Substitutions in a minibinder against a Bacillota tunicamycin resistance protein

The binder covers a surface of the tunicamycin resistance protein where the C-terminal helix lies alongside the N-terminus, the ends of other helices and their adjoining loops. Methionine and isoleucine side chains form a nonpolar patch there, bordered by lysines, polar residues and exposed backbone. All structures and binding outcomes here are computed, and none is measured in an experiment.

Target sequence: MIIWINGAFGSGKSTTAELLHSKIEFSHIFDPEQVGYFLWDSFPTEMKEKGDFQDLEIWRSINYQIIKHMHDNYNGVLIIPMTITDINYYNQIIGNLIKNGVEVYHFILNADKENIKSRLICRGECENSWAKQQIDRCLEAFESDINGEKINTNSLNVEQVVNVIMKKIIQSKL

Starting binder sequence: MSREEQQLLFLARAYIEYYLERRNHHSDDDDDDDDDDDDDDDDDDEEDEALLRRVLEVAFRLEQQL

Folding the sequences together gives this model.
Amino acid sequence: MIIWINGAFGSGKSTTAELLHSKIEFSHIFDPEQVGYFLWDSFPTEMKEKGDFQDLEIWRSINYQIIKHMHDNYNGVLIIPMTITDINYYNQIIGNLIKNGVEVYHFILNADKENIKSRLICRGECENSWAKQQIDRCLEAFESDINGEKINTNSLNVEQVVNVIMKKIIQSKL
Amino acid sequence: MSREEQQLLFLARAYIEYYLERRNHHSDDDDDDDDDDDDDDDDDDEEDEALLRRVLEVAFRLEQQL
């Protein structure tokens, strides 16, 4: 099975994934951003474009193939912390995995816009930064376009978030 | 045991362990009752206990296949 942890930047995806991995004895974390770094380092200068790695069709295709391959050859639980907000990109990766018979549990970590902004400002990011513009886009996409189990994290610590994830998965399998 | 049954067993073990830790800490700290529910609700406690009983039964059954 795949546990996909989605959410805006600063929503706690990586921390949630790390704790979930520590509690599920036979599990593995895969980070799709690593494909982006590999492509960037491998591309000639003329092909290095500014922007989000997700905008590259090759990034979406490689991630689908790697994730499908690991799912087919790994007996443990795969944990994938990654922000995906574009419905077409979602369909090309998560949607395509489901269509091909992969068991995917997709969770969306929702946090208050002000809490996310505060975390980014504390990291030294400017209030009008690219990251702030991405927050608004992410929150809008998760409200209407992306299908997944929403978890309100504003009043929950990371252990409580992990418990909600495990409970939801177990309830669906019983 | 199938792959799916193995994954369910590891998830069930993790959930049981978390639930037991939560019960042990409940007397000192009441953090898990302040979600988004305004009612004093015995139904949530009954649902949580019913789920835990089912999870224990499933884990026991799957462990017998090891």

The binder has 66 residues. Its first helix runs across the site from target His71 and Asn75, over Met1, Ile24 and Ile170, toward Asn163. An acidic stretch leads into the second helix, which meets target Lys167, Gln171 and Leu174. Each variant is built on the current lead and compared with it, beginning with this starting design.

1. R3L replaces an arginine near the start of the binder's first helix. Arg3 hydrogen-bonds to the target's His71 side chain and the backbone of His71 and Tyr74, and rests against His71 and Asn75. Predicted binding after R3L is weaker. Leu3 touches only Asn75, and its inability to form side-chain hydrogen bonds probably accounts for the drop. Arg3 stays.

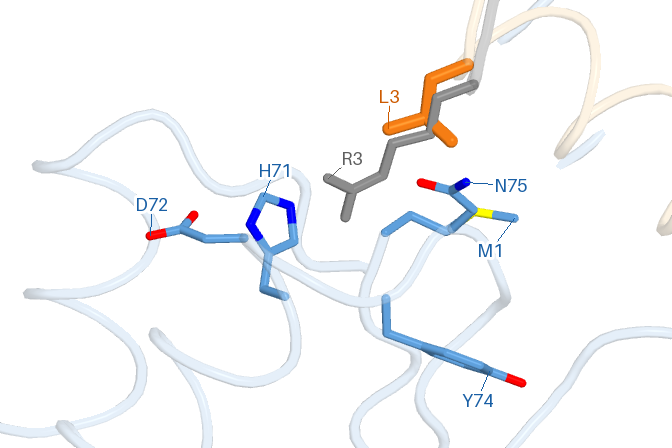
R3L, with the old side chain in gray, the new one in orange, and target Met1, His71, Asp72, Tyr74 and Asn75 in blue. In every panel, a dashed line is a polar contact in that particular model; a bond that most other predictions lack is treated as absent in the text.

2. Y15F removes the hydroxyl from binder Tyr15, which lies in the first helix against target Lys167 and Ile170. Applied to this binder, Y15F is predicted to be neutral for binding. Phe15 keeps the same partners, suggesting that the ring does the useful work and the hydroxyl adds little. The current lead is unchanged.

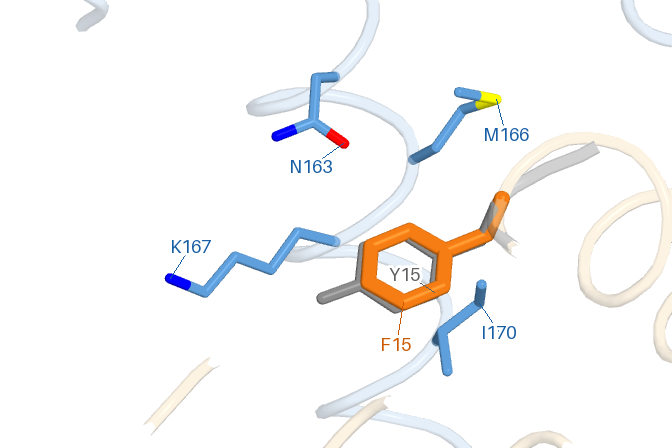
Y15F beside target Asn163, Met166, Lys167 and Ile170.

3. L8Y puts an aromatic residue in place of binder Leu8, a first-helix residue touching target Lys173. The substitution renders the binder less potent at binding in the prediction. Tyr8 retains Lys173 and also reaches target Ile170, so the contacts alone do not explain the loss. A rigid ring with a polar group may fit less comfortably than leucine, which is retained.

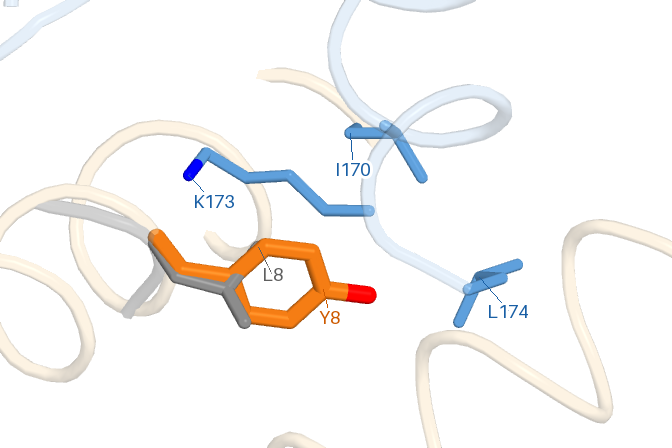
L8Y with target Ile170, Lys173 and Leu174.

4. D31E lengthens an acidic side chain in the binder's loop, where Asp31 has no lasting contact with the target. Computed binding after D31E is about the same. Glu31 also finds no stable partner, as might be expected for a conservative change away from the interface. Binder Gln6 picks up target Phe26 without evident benefit, and the variant is set aside.

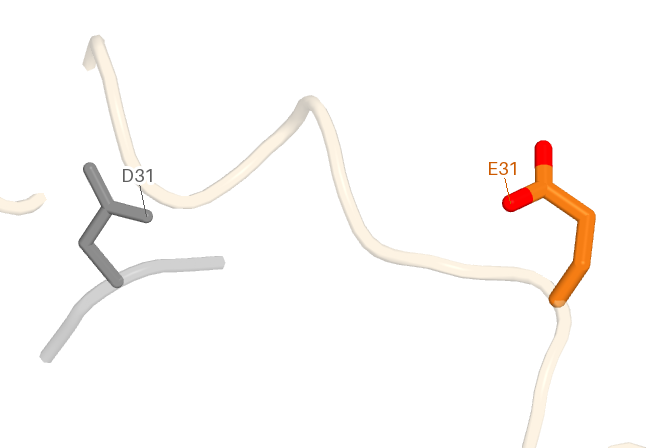
D31E, with the old binder laid onto the new pose and no target residue near enough to draw.

5. L8H exchanges binder Leu8, the neighbor of target Lys173, for histidine. This substitution is predicted to be detrimental to binding. His8 still touches Lys173, but binder Arg3 loses its hydrogen bond to the target Tyr74 backbone, and binder Tyr18 parts from target Glu159. Taken with L8Y, the result suggests that an aliphatic side chain suits this position better than a ring carrying polar atoms. Leu8 stays.

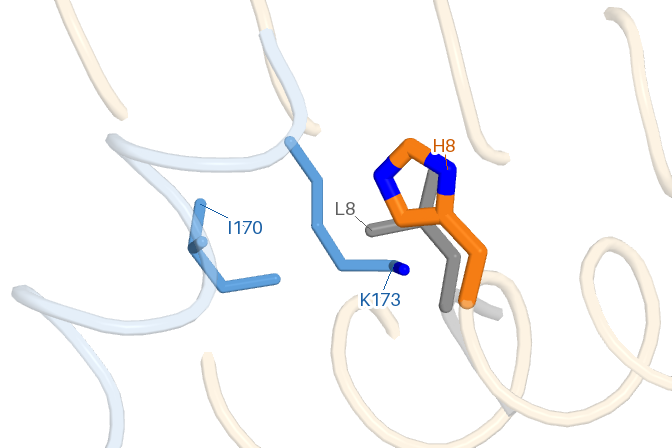
L8H next to target Ile170 and Lys173.

6. L51F enlarges binder Leu51, which sits in the second helix against target Lys167 and Gln171. L51F makes the binder more potent in modelled binding. Phe51 keeps those neighbors and extends to target Ile170 and Leu174, while binder Leu8 also gains Ile170. The broad nonpolar ring probably covers the hydrophobic face of the target's C-terminal helix more fully. This variant becomes the current lead.

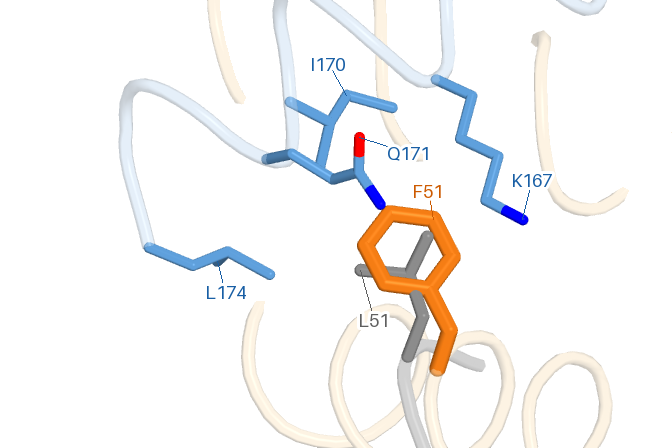
L51F with target Lys167, Ile170, Gln171 and Leu174.

7. E21D shortens Glu21 in the binder's first helix. The glutamate forms a salt bridge with target Lys23 but also lies near the negative charge of target Glu159. Predicted binding after E21D is essentially unchanged. Asp21 makes no persistent target contact, so giving up an attraction may be offset by relieving a repulsion. The current lead keeps Glu21.

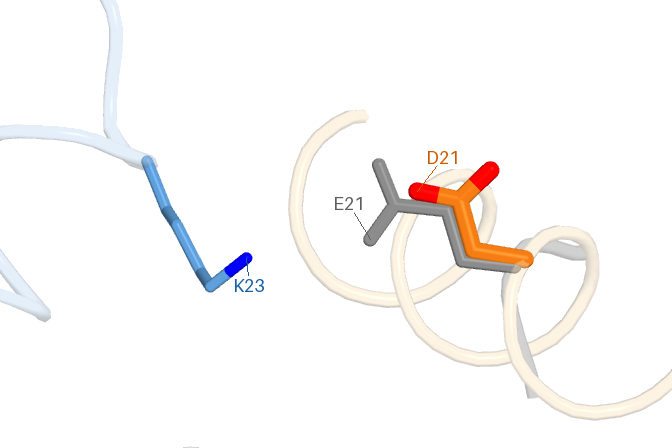
E21D and target Lys23.

8. Q7M replaces the amide of binder Gln7 with a thioether. From the first helix, Gln7 hydrogen-bonds to the target backbone at Met1, Asn75 and Gly76 and nestles against Met1 and Val77. Applied to the current lead, Q7M is predicted to harm binding. Met7 touches target Met1 and Gly76 without hydrogen bonding. Packing is also lost between binder Arg3, Ala14 and Phe51 and target His71, Ile24 and Leu174, respectively. The exposed backbone likely needs a polar partner, and Gln7 stays.

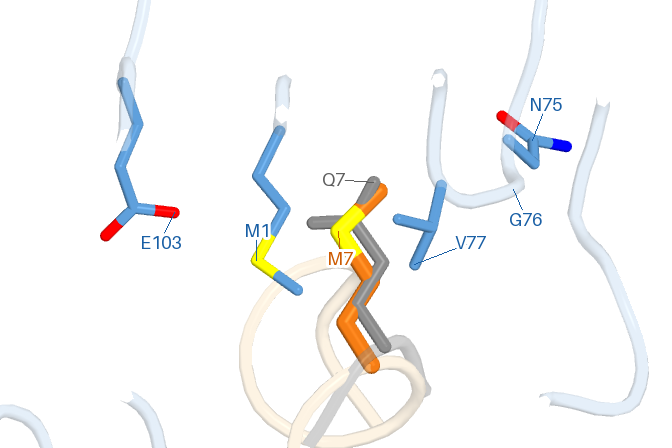
Q7M among target Met1, Asn75, Gly76, Val77 and Glu103.

9. Y18S swaps a large ring for a small polar side chain in the binder's first helix, where Tyr18 leans on target Glu159 and Asn163. The substitution renders the binder more potent in computed binding. Ser18 hydrogen-bonds to Asn163 and touches target Lys23, and binder Tyr15 now reaches target Met166. Serine may let the helix settle closer while supplying a hydroxyl at a suitable distance from the asparagine. The current lead becomes L51F+Y18S.

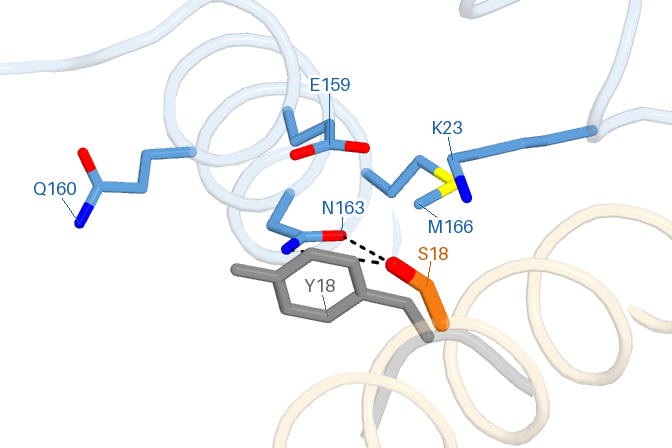
Y18S with target Lys23, Glu159, Gln160, Asn163 and Met166.

10. F51H changes the ring of binder Phe51, which spans target Lys167, Ile170, Gln171 and Leu174. Predicted binding after F51H is far weaker. His51 holds on to Lys167 and Gln171 but loses the nonpolar Ile170 and Leu174. Aromatic character alone therefore seems insufficient, and the smaller, more polar imidazole is probably a poor cover for this hydrophobic surface. Phe51 is retained.

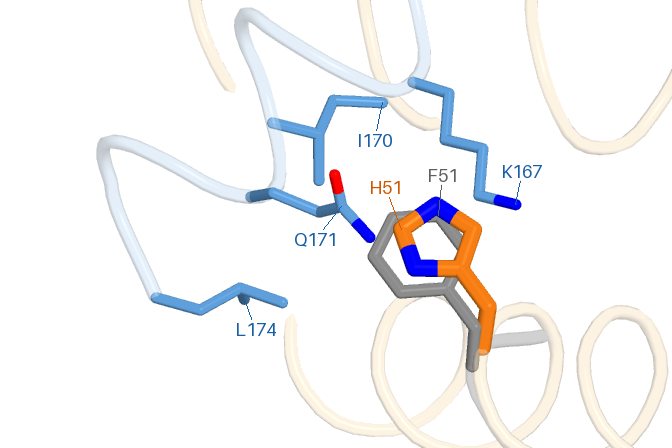
F51H beside target Lys167, Ile170, Gln171 and Leu174.

11. Q7E puts a charged residue of similar shape in place of binder Gln7, the hydrogen-bond partner of the target backbone at Met1, Asn75 and Gly76. The substitution is predicted to be roughly neutral for binding. Glu7 keeps the packing and hydrogen bond with Met1, loses Asn75, Gly76 and Val77, and sits near the like charge of target Glu103. These contacts do not explain why the cost is so small, although comparison with Q7M suggests that the bond to Met1 may matter most. Gln7 stays.

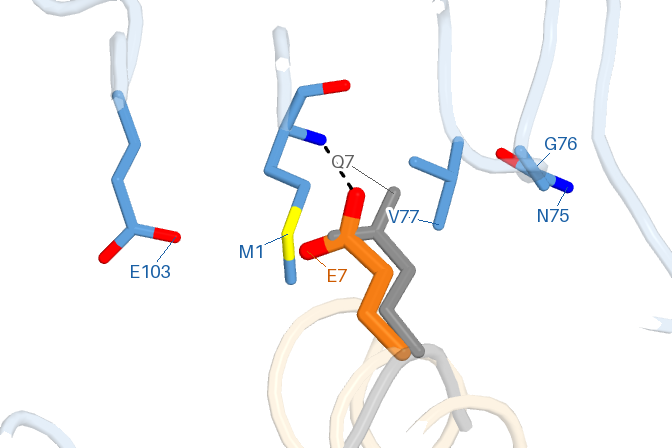
Q7E with target Met1, Asn75, Gly76, Val77 and Glu103.

12. A12L adds bulk at binder Ala12, a first-helix residue that only grazes target Ile170. In the prediction, A12L leaves the binder neither more nor less potent at binding. Leu12 makes fuller contact with Ile170, and binder Gln7 and Leu11 gain target Gly76 and Met166, respectively. However, binder Leu8 loses Ile170 and binder Ser18 loses target Lys23. The gains and losses may cancel, and the substitution is not carried forward.

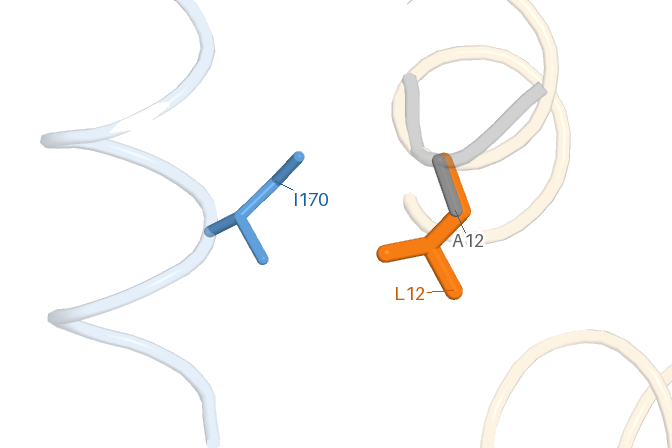
A12L next to target Ile170.

13. L11M alters binder Leu11, which points from the first helix into the nonpolar cluster of target Met1, Ile24, Ile169 and Ile170. Modelled binding after L11M is about the same. Met11 keeps that cluster and adds target Met166, while binder Ser18 loses touch with target Lys23. A flexible hydrophobic chain of similar size appears to serve as well as leucine. The current lead keeps Leu11.

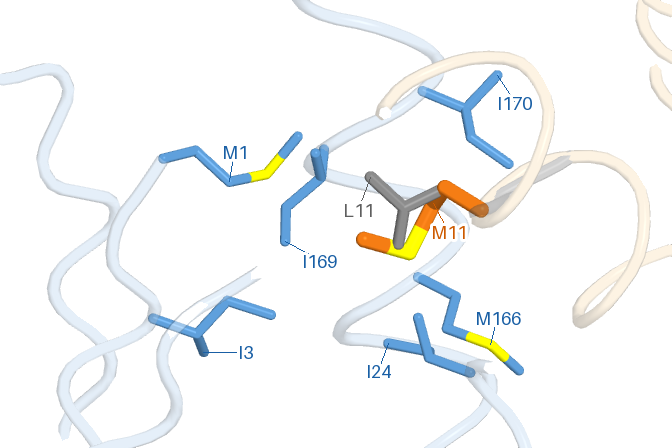
L11M among target Met1, Ile3, Ile24, Met166, Ile169 and Ile170.

14. A14L enlarges binder Ala14, whose methyl group faces target Lys23 and Ile24 from the first helix. Applied to this binder, A14L is predicted to be strongly detrimental to binding. Leu14 retains those partners and reaches target Met166, but binder Arg3, Gln7 and Ser18 lose their packing against target His71, Val77 and Lys23, respectively. Losses spread along the helix suggest that leucine is too large for the space and wedges the helix out of position. Ala14 stays.

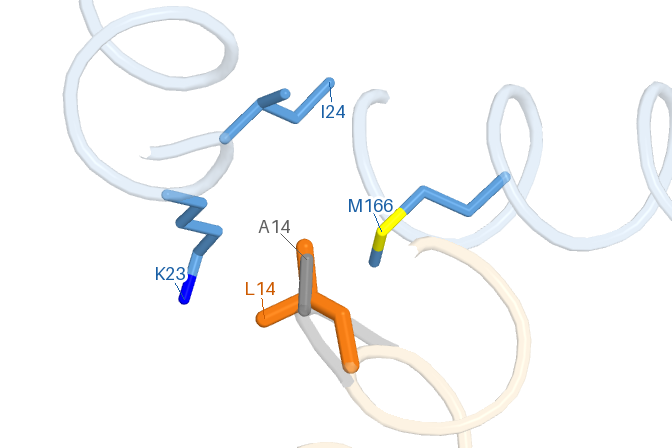
A14L with target Lys23, Ile24 and Met166.

15. L11V shortens binder Leu11 where it meets target Met1, Ile24, Ile169 and Ile170. The change leaves expected binding potency about level. Val11 trades Ile24 for target Met166, and binder Gln7 gains packing with target Gly76. Binder Arg3 loses its packing with target His71 and its bond to the Tyr74 backbone. Together with L11M, this suggests that the patch accepts several shapes of nonpolar side chain. The current lead is unchanged.

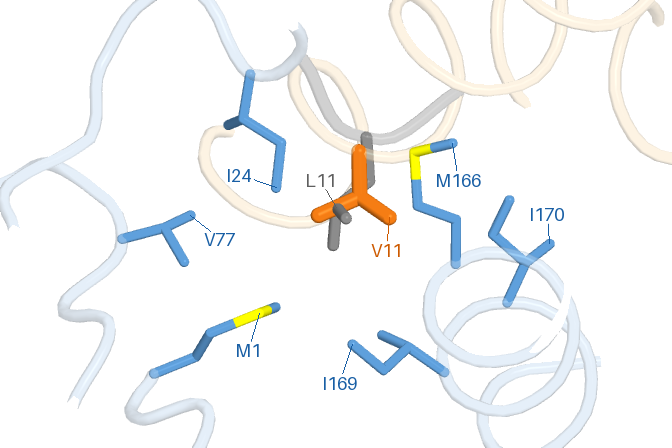
L11V among target Met1, Ile24, Val77, Met166, Ile169 and Ile170.

16. H25R places a long, positively charged side chain late in the binder's first helix, where His25 has no consistent target partner. Computed binding after H25R is much the same. Arg25 forms a salt bridge with target Glu159, and binder Leu11 gains target Met166. An ion pair at the rim probably earns little because water already solvates both charges well. His25 is retained.

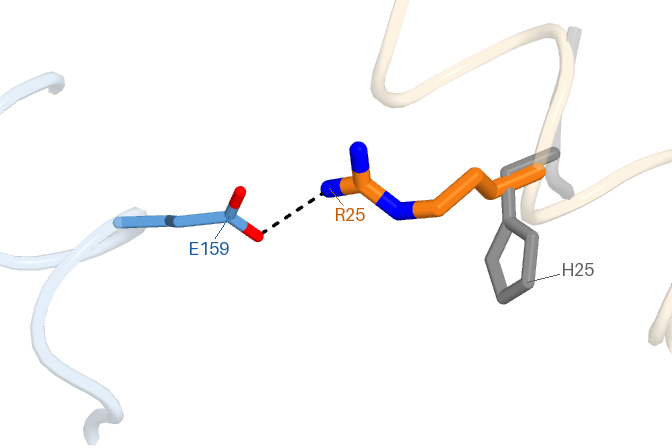
H25R and target Glu159.

17. D28E adds a methylene to binder Asp28, toward the end of the first helix and without sustained target contact. The substitution is predicted to be neutral for binding. Glu28 does not engage the target either, and keeping the same charge outside the interface presumably changes little. Asp28 stays.

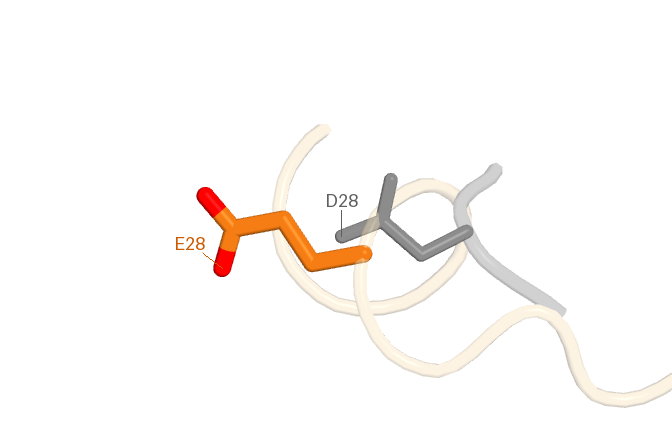
D28E, with no target residue close enough to be shown.

18. Y15H substitutes a smaller ring for binder Tyr15, which in the current lead lies across target Met166, Lys167 and Ile170. Y15H renders the binder less potent in predicted binding. His15 keeps only Ile170, and binder Ser18 loses target Lys23. Since phenylalanine is tolerated here in the starting design, the likely requirement is a broad, largely nonpolar ring against the target helix. Tyr15 stays.

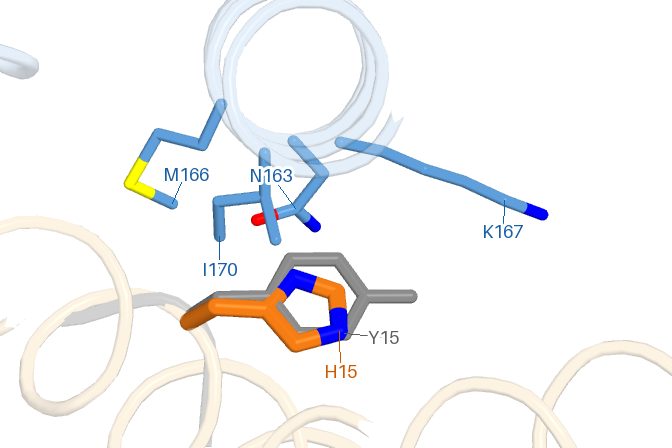
Y15H beside target Asn163, Met166, Lys167 and Ile170.

The best design overall is L51F+Y18S. It is predicted to bind better than the starting design, and its interface is modelled with confidence.

Final binder sequence: MSREEQQLLFLARAYIESYLERRNHHSDDDDDDDDDDDDDDDDDDEEDEAFLRRVLEVAFRLEQQL

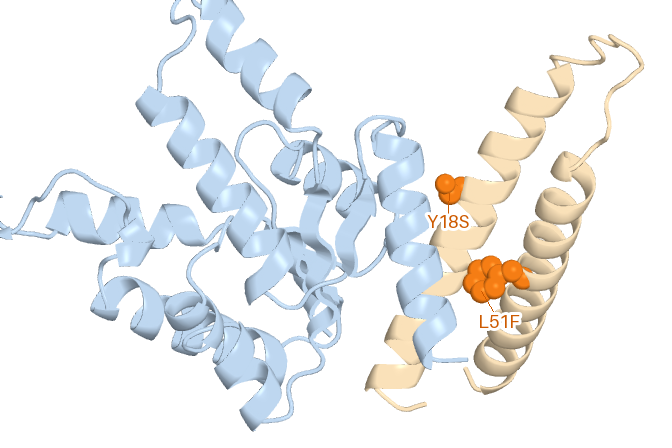
The whole final complex, with the target in pale blue, the binder in pale orange and the side chains from L51F+Y18S as orange spheres.

The predictions favor a binder that covers the nonpolar surface around target Ile170 from both helices. At binder position 51, phenylalanine does better than leucine and far better than histidine. Position 15 takes tyrosine or phenylalanine, position 11 accepts leucine, methionine or valine, and position 8 prefers leucine to the rings tested.

Small side chains are favored where the first helix passes target Lys23, Ile24 and Asn163, with alanine at binder position 14 and a hydrogen-bonding serine at 18. Near the start of that helix, the target's exposed backbone appears to call for polar partners, namely arginine at binder position 3 and glutamine at 7, where glutamate is also tolerated.

The predictions argue against histidine at binder positions 8, 15 and 51, added bulk at 14, and nonpolar replacements at 3 and 7. They show little to gain from exchanging acidic residues away from the interface or adding a salt bridge at its rim. Extra contacts alone do not ensure better predicted binding, which seems to depend on each side chain matching the space and polarity of the surface it faces.